A tyrosine at the end of a short helix is the landmark of this site on phosphopantetheine adenylyltransferase, a coenzyme A biosynthesis enzyme, here from Spirochaetaceae. All structures and binding outcomes below are predictions from modeled complexes, not measurements.

Target sequence: MIKVVFPGSFDPPTKGHLDIIRRCSRIFDSVTVLIAEHPTKKGMFTINERLELLNEMIKDFSNVSVDYYDGLVVKYAEHNEISVIVRGLRNNSDYQYEYELDMANKVASNSIETFFINATPGMVSIKSSLVKELFGYSVDVSSFVTPNVYEAMKRRQ

Starting binder sequence: HKLTKEEKAEKGQAAFIRLYNEAKAQGNEAAAEFLKEPMRPFLDKLEEQGIPIPEDLRKQYREIFS

Modelled complex:
């Protein structure tokens, strides 16, 4: 049984996140979608709102769950008998950042592996931060997020 | 400090060109093509509102959609 964790801010969750979750759900025995963020960091959505949005997004996956952790993802993984951290790569800049993060994670724990999965071309071209930016300019971002997330973004207006 | 409708239009027009050029520079043709989907309705909305596209940006949009 191989358990994986997919960490991120998910603020907002995007179709790019969903694509990675779906692909991981087919490859691994269980997937934990982990909101990994300091509780005092202000975002578009509160942690509880993100949990609700993510839970709706993954409701049809039998082996996917959502959680929140204020701490090192490698320690969450150790405590939950998770052996793999999954990270998405969109470009070469992501790879350099993720390589450095993985080196730090290995200092903190040498039993947890980081598994990189490339973004599907065109599906995950835009970060949550850019979705928020475009939304702020009144761009219709419905093609980047799921319907429940889009409705939640509109209600904040 | 809210953006005006005109400021949102200006920033949105510039943001799409920036994102498109970044995708092209990274060799990500699929991402560049995907950006056209929200680009077109946004520009159509500006036309409906009577908000002009600056000439230098209009030239770039013609190249993008050619």
């Amino acid at each position: 049984m191989i358990k994986v964790v997919f960490p991120g801010s998910f603020d907002p969750p995007t179709k790019g996140h969903l694509d990675i979750i779906r692909r991981c759900s087919r490859i691994f025995d269980s997937v934990t979608v982990l909101i990994a963020e300091h509780p005092t960091k202000k975002g578009m959505f509160t942690i509880n709102e993100r949990l609700e949005l993510l839970n709706e997004m993954i409701k049809d996956f039998s082996n996917v769950s959502v959680d929140y952790y204020d701490g090192l993802v490698v320690k969450y993984a150790e405590h939950n008998e998770i052996s793999v951290i999954v990270r998405g790569l969109r470009n070469n800049s992501d790879y350099q950042y993720e390589y450095e993060l993985d080196m730090a994670n290995k200092v903190a724990s040498n039993s947890i592996e980081t598994f990189f999965i490339n973004a599907t071309p065109g599906m995950v071209s835009i970060k949550s931060s850019l979705v928020k930016e475009l939304f702020g300019y009144s761009v219709d971002v419905s093609s980047f997020v799921t319907p429940n997330v889009y409705e939640a973004m509109k209600r904040r207006q | 400090h809210k953006l005006t409708k005109e400021e949102k239009a200006e920033k949105g027009q510039a943001a799409f060109i920036r994102l498109y050029n970044e995708a092209k520079a990274q060799g990500n043709e699929a991402a560049a093509e995907f950006l056209k989907e929200p680009m077109r309705p946004f520009l159509d909305k500006l036309e409906e509102q009577g908000i002009p596209i600056p000439e230098d940006l209009r030239k770039q949009y013609r190249e993008i959609f050619s």

The binder has 66 residues, and any residue mentioned with a higher number belongs to the target. That tyrosine, Y137, meets binder L3 in a loop and K8, K11 and A15 in the first helix. Farther along, R18 forms a salt bridge with E133, and L19 lies against L130 and L134. The second helix sets A30 on P121, F34 and P38 on F144, and F42 on V139. This starting binder is the working design, on which each mutant is built until a better one takes over.

K8R/L19I/L35E is far inferior by the score. The binder shifts: R8 moves from Y137 to S138, and I19 keeps L130 but trades L134 for S125. E35 makes no lasting contact, and a charge may be unwelcome where leucine grazed the nonpolar I126 and F144.

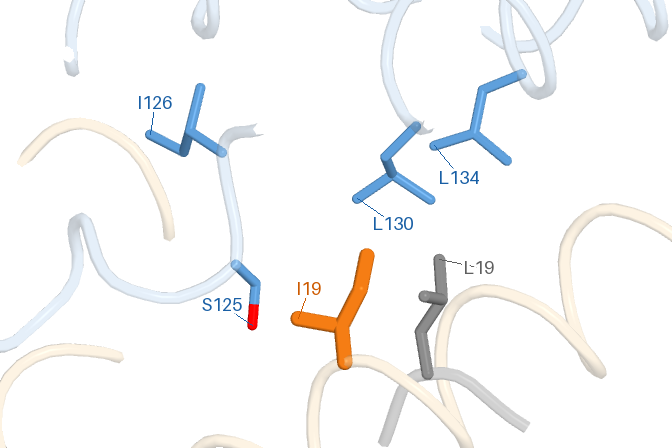
L19I beside target S125, I126, L130 and L134, with the old side chain gray, the new one orange and the target blue. In every panel, a dashed line is a polar contact in that particular model; the text follows the consensus of the predictions, so the two can differ.

With F34D/F42T, the score is again far inferior, and no reliable binding position emerges. F34 covered G122, S143 and F144, while F42 covered V139. Swapping both rings for small polar groups probably buries too little of this largely nonpolar surface.

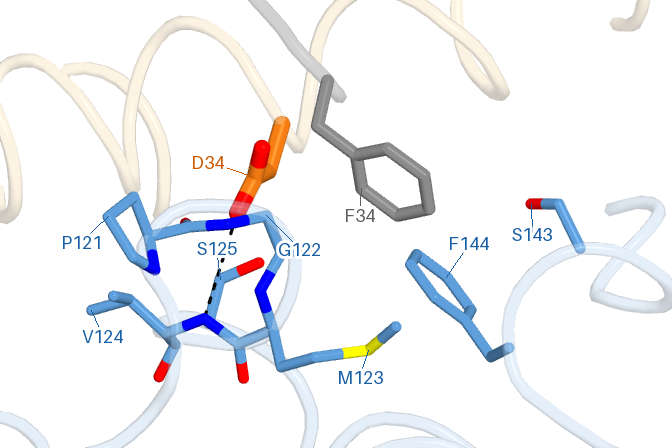
F34D with target P121 through S125, S143 and F144.

K8N/F34Y/F42Y scores as inferior. N8 still meets Y137, Y42 stays on V139, and Y34 adds a hydrogen bond to the S143 backbone. With so much preserved, the contacts do not explain the decline.

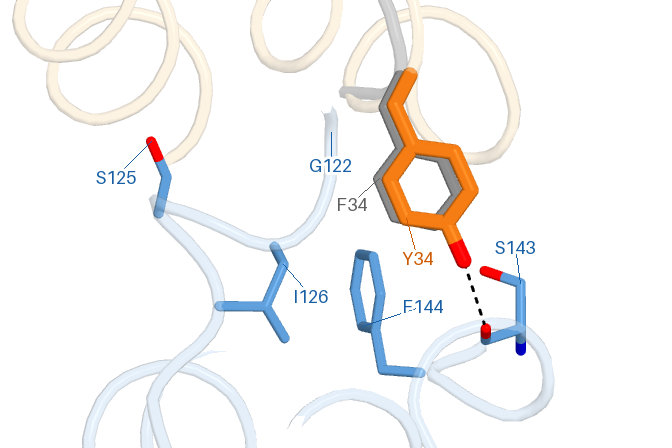
F34Y among target G122, S125, I126, S143 and F144.

The pair A31V/F42M proves far inferior, and the model cannot place it with confidence. In the second helix, A31 only brushed G122 and S125, so branched valine may not fit. Flexible methionine may also cover V139 less well than a ring.

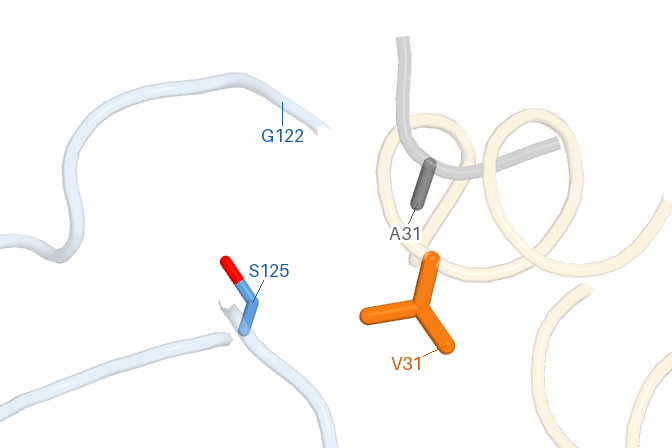
A31V next to target G122 and S125.

L19W/K45W is inferior to the working design. W19 keeps L130, reaches K127 and hydrogen bonds to E133, but leaves L134. W45 gives up the lysine's hydrogen bond to the S138 backbone, a loss that could offset the new contacts.

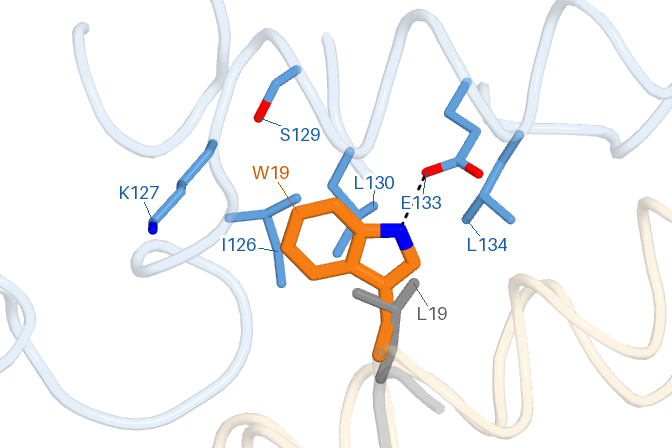
L19W with target K127, L130, E133 and L134.

By the score, N28Y/F42Y is far inferior. From the loop between the helices, Y28 reaches R90 and N91, and Y42 hydrogen bonds to the Y137 backbone. However, L3 lets go of Y137 and F34 of S143, suggesting that the new contacts come at the expense of the existing fit.

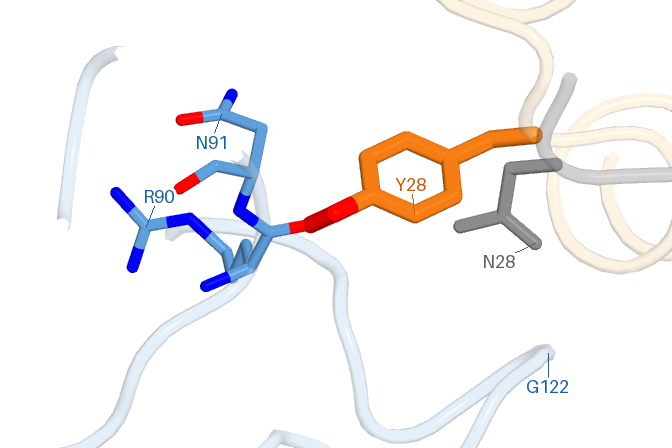
N28Y near target R90, N91 and G122.

K11R/F34Y also comes out inferior. R11 rests on Y137 as lysine did, while Y34 gains I126 and again bonds to the S143 backbone. Both mutants with this tyrosine fall short, perhaps because its hydroxyl pays to shed water, though neither tests it alone.

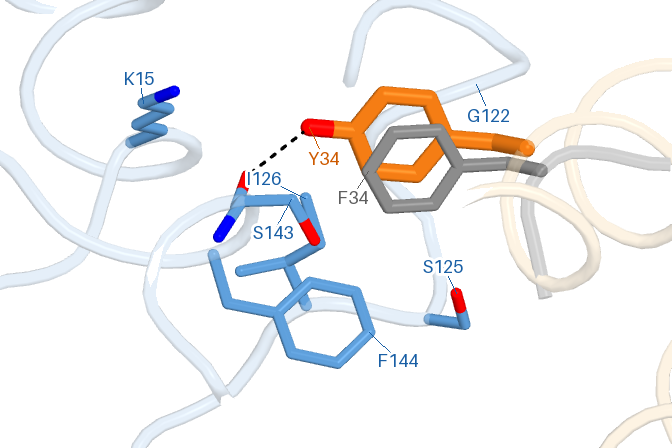
F34Y with target G122, I126, S143 and F144.

For K11E/A31V, the score is far inferior and the complex uncertain. Glutamate replaces the lysine lying on Y137 and brings negative charge to the helix facing E133. Valine at 31 has now accompanied an uncertain complex twice, which hints at crowding.

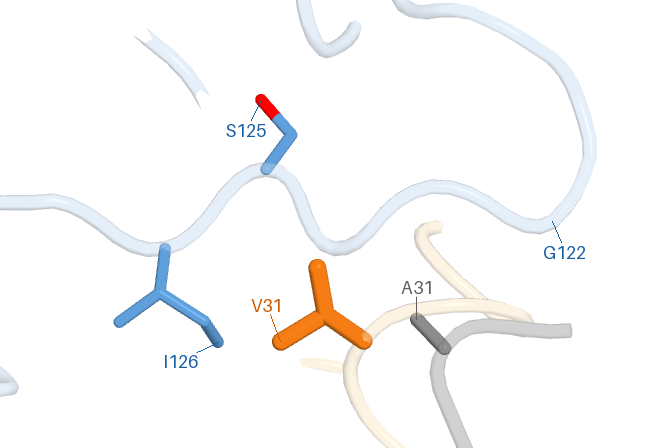
A31V beside target G122, S125 and I126.

K11F/R18H is far inferior too, with no dependable placement. Histidine is shorter than arginine and mostly neutral, so it is unlikely to sustain the salt bridge to E133. The rigid F11 may also fit Y137 less readily than lysine.

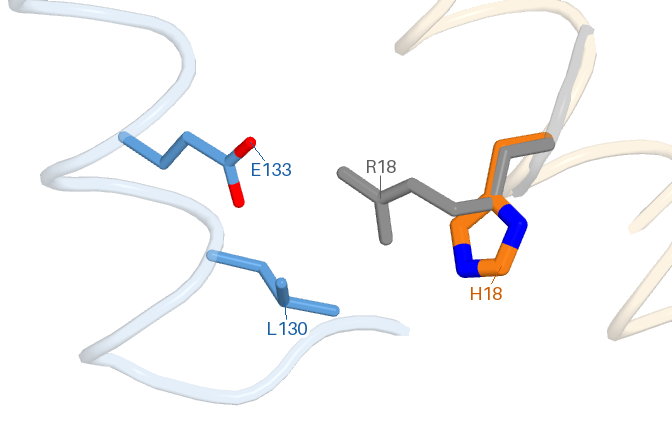
R18H, laid onto the earlier design's pose, with target L130 and E133.

K2P/A15T/P38N is superior by the score and becomes the working design. T15 leaves Y137 to hydrogen bond with E133 and touch L134, a good match for threonine's hydroxyl and methyl. N38 keeps F144 and adds a hydrogen bond to S143, and removing proline may also steady the second helix. Position 2 stays clear of the target.

Elsewhere, N28 bonds to the P121 backbone and F34 gains I126, while L19 loses L134. The two new polar side chains plausibly explain the gain, but their shares cannot be separated.

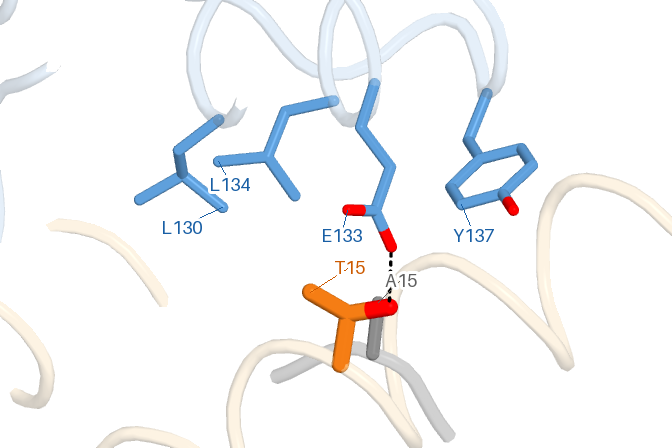
A15T among target L130, E133, L134 and Y137.

Against this new working design, A31L/F34S is far inferior. Both new side chains settle on V124, and position 34 abandons I126, S143 and F144. N28 and A30 lose their links to P121, so leucine seems unable to make up for the missing ring.

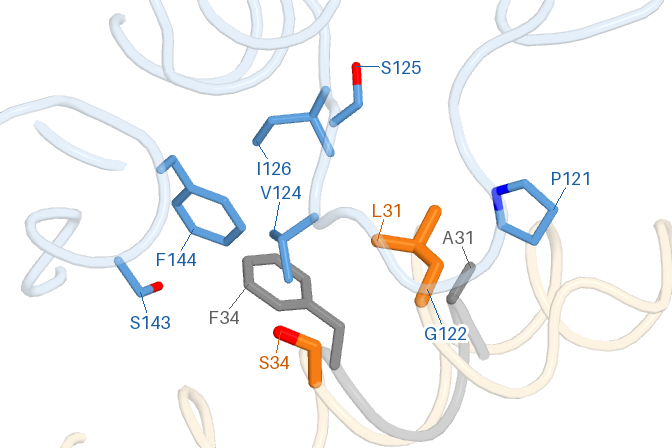
A31L/F34S with target P121, V124, I126, S143 and F144.

G12L/L19F gives a far inferior score and no trustworthy complex. G12, in the first helix, only skimmed Y137 and V139, where leucine may lack room. Phenylalanine also changes the shape presented to L130, so either replacement could be responsible.

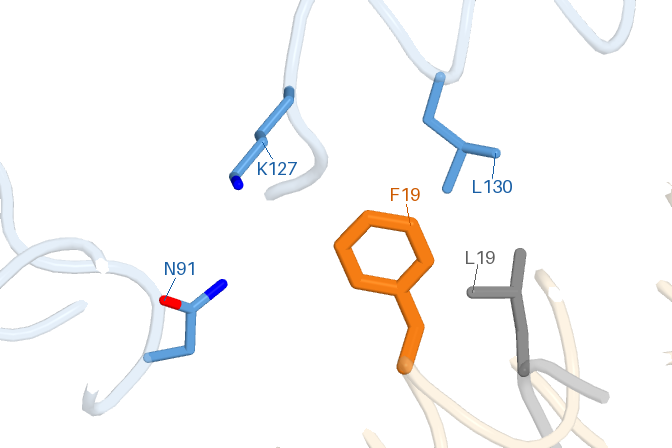
L19F near target N91, K127 and L130.

The score rates L3E/T15V/L19I as inferior. E3 mostly slips off Y137, while I19 stays on L130. V15 touches E133, L134 and Y137 but cannot hydrogen bond to the glutamate. Because valine nearly matches threonine in shape, this hints that the hydroxyl matters.

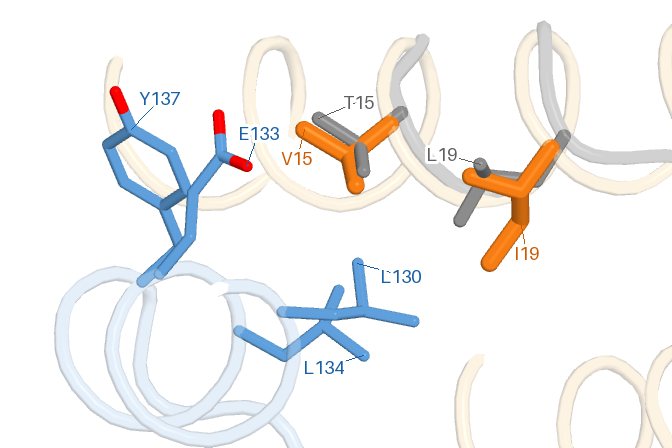
T15V/L19I with target L130, E133, L134 and Y137.

T15V/N28D/L35F turns out far inferior. The hydrogen bonds from 15 to E133 and from 28 to P121 both vanish, and the binder shifts. F35 finds no stable partner where leucine touched S125, and F34 loses I126 and S143. Those polar links may have helped hold the binder in register.

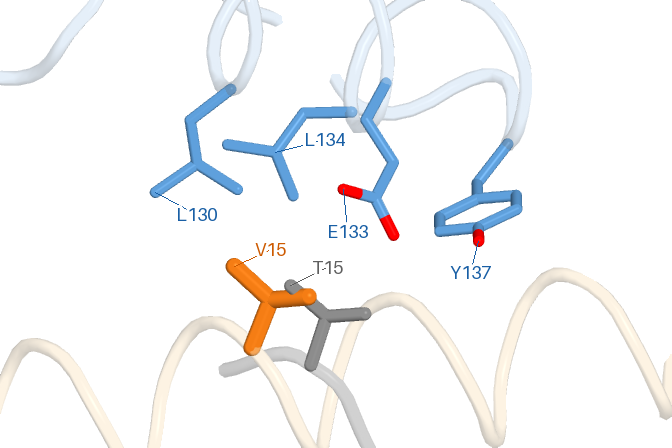
T15V beside target L130, E133, L134 and Y137.

N28E/A31G/F34G is likewise far inferior, with no convincing placement. It removes both the amide that bonded to P121 and the ring on F144. Two glycines probably loosen the second helix as well.

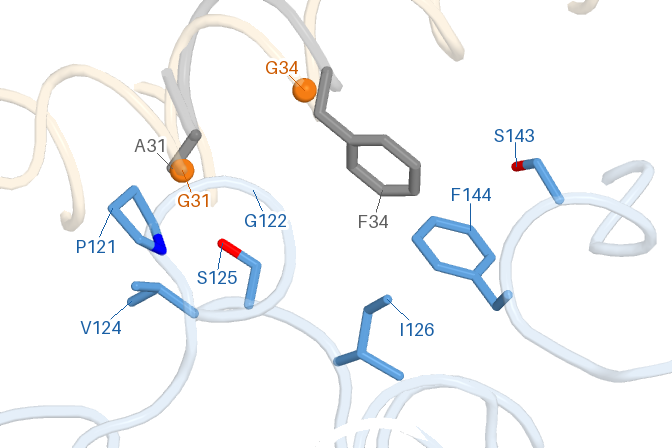
A31G/F34G with target P121, G122, I126, S143 and F144.

L19H/L35F earns a superior score and is carried forward. H19 stays on L130, while F35 extends beyond S125 to L130 and F144. Binder K8 gains a hydrogen bond to S138, and K45 regains its bond to that residue's backbone. The larger ring at 35 appears to bridge two nonpolar patches. It missed them in the shifted mutant with V15 and D28, so its value likely depends on its surroundings.

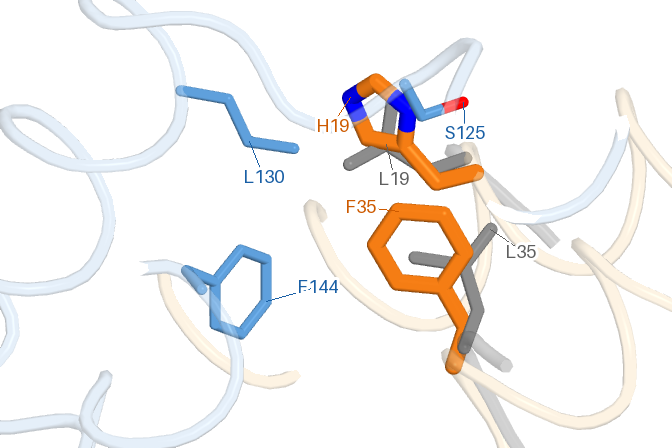
L19H/L35F with target S125, L130 and F144.

N28D/L43K/Q49E is far inferior to that design. D28 still touches P121, but its hydrogen bond moves to the G122 backbone, and K8 loses its bond to S138. Aspartate cannot donate to a backbone carbonyl as asparagine can. Positions 43 and 49 stay off the target, though L43K might disturb the binder's own fold.

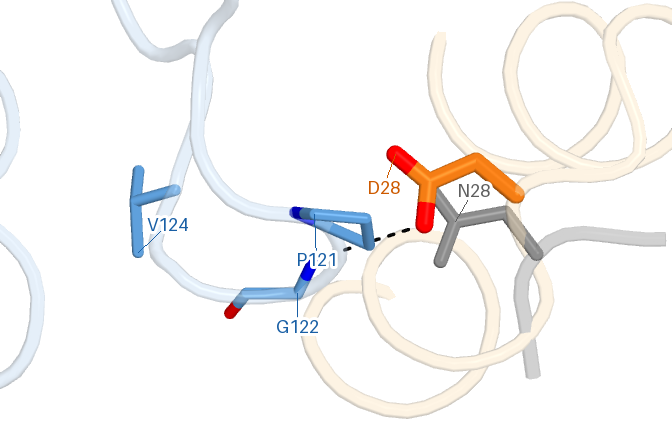
N28D beside target P121, G122 and V124.

K8R/H19F/F35L scores as far inferior. R8 touches Y137 and S138 without the hydrogen bond, F19 stays on L130, and L35 retreats to S125 alone. N28 also loses P121. This fits a role for the ring at 35, without isolating it.

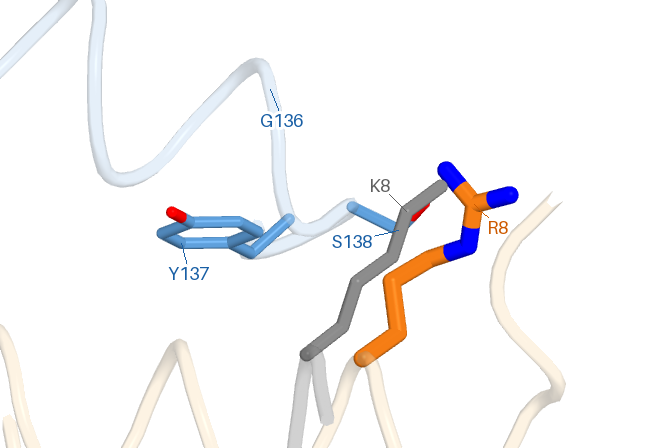
K8R with target G136, Y137 and S138.

The best design overall carries K2P/A15T/L19H/L35F/P38N. It is far superior to the start by the score, and its predicted interface is confident.

Final binder sequence: HPLTKEEKAEKGQATFIRHYNEAKAQGNEAAAEFFKENMRPFLDKLEEQGIPIPEDLRKQYREIFS

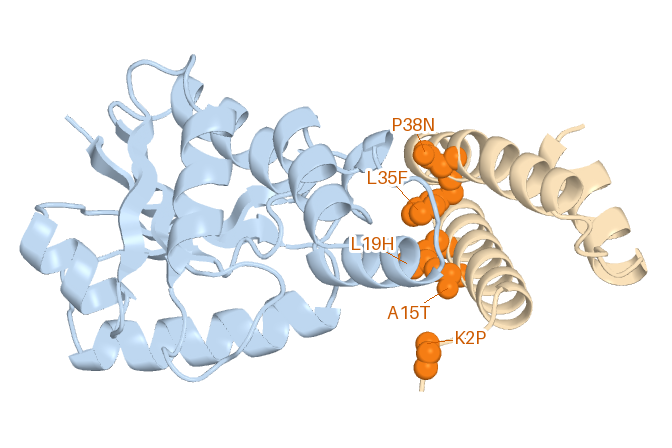
The final complex, with the target pale blue, the binder pale orange and side chains that differ from the start as orange spheres.

The predictions favor aromatic cover for this target's nonpolar surface: binder F34 on I126 and F144, F35 between L130 and F144, and F16 and F42 on V139. H19 adjoins them on L130, while L3 and the long side chains of K8 and K11 surround Y137.

Around that core, they favor well-placed polar groups: T15 and R18 for E133, N28 for the P121 backbone, N38 for S143, and K8 and K45 for S138. Glycine at 12 and alanine at 31 suit the close approaches.

Since replacements always came in groups, the cautions are inferences. The models argue against removing or hydroxylating the rings at 34 and 42, adding bulk at 12 or 31, putting an acid at 28, and trading away the hydrogen bond at 15. An extra contact seems worth having only when the rest of the interface stays seated.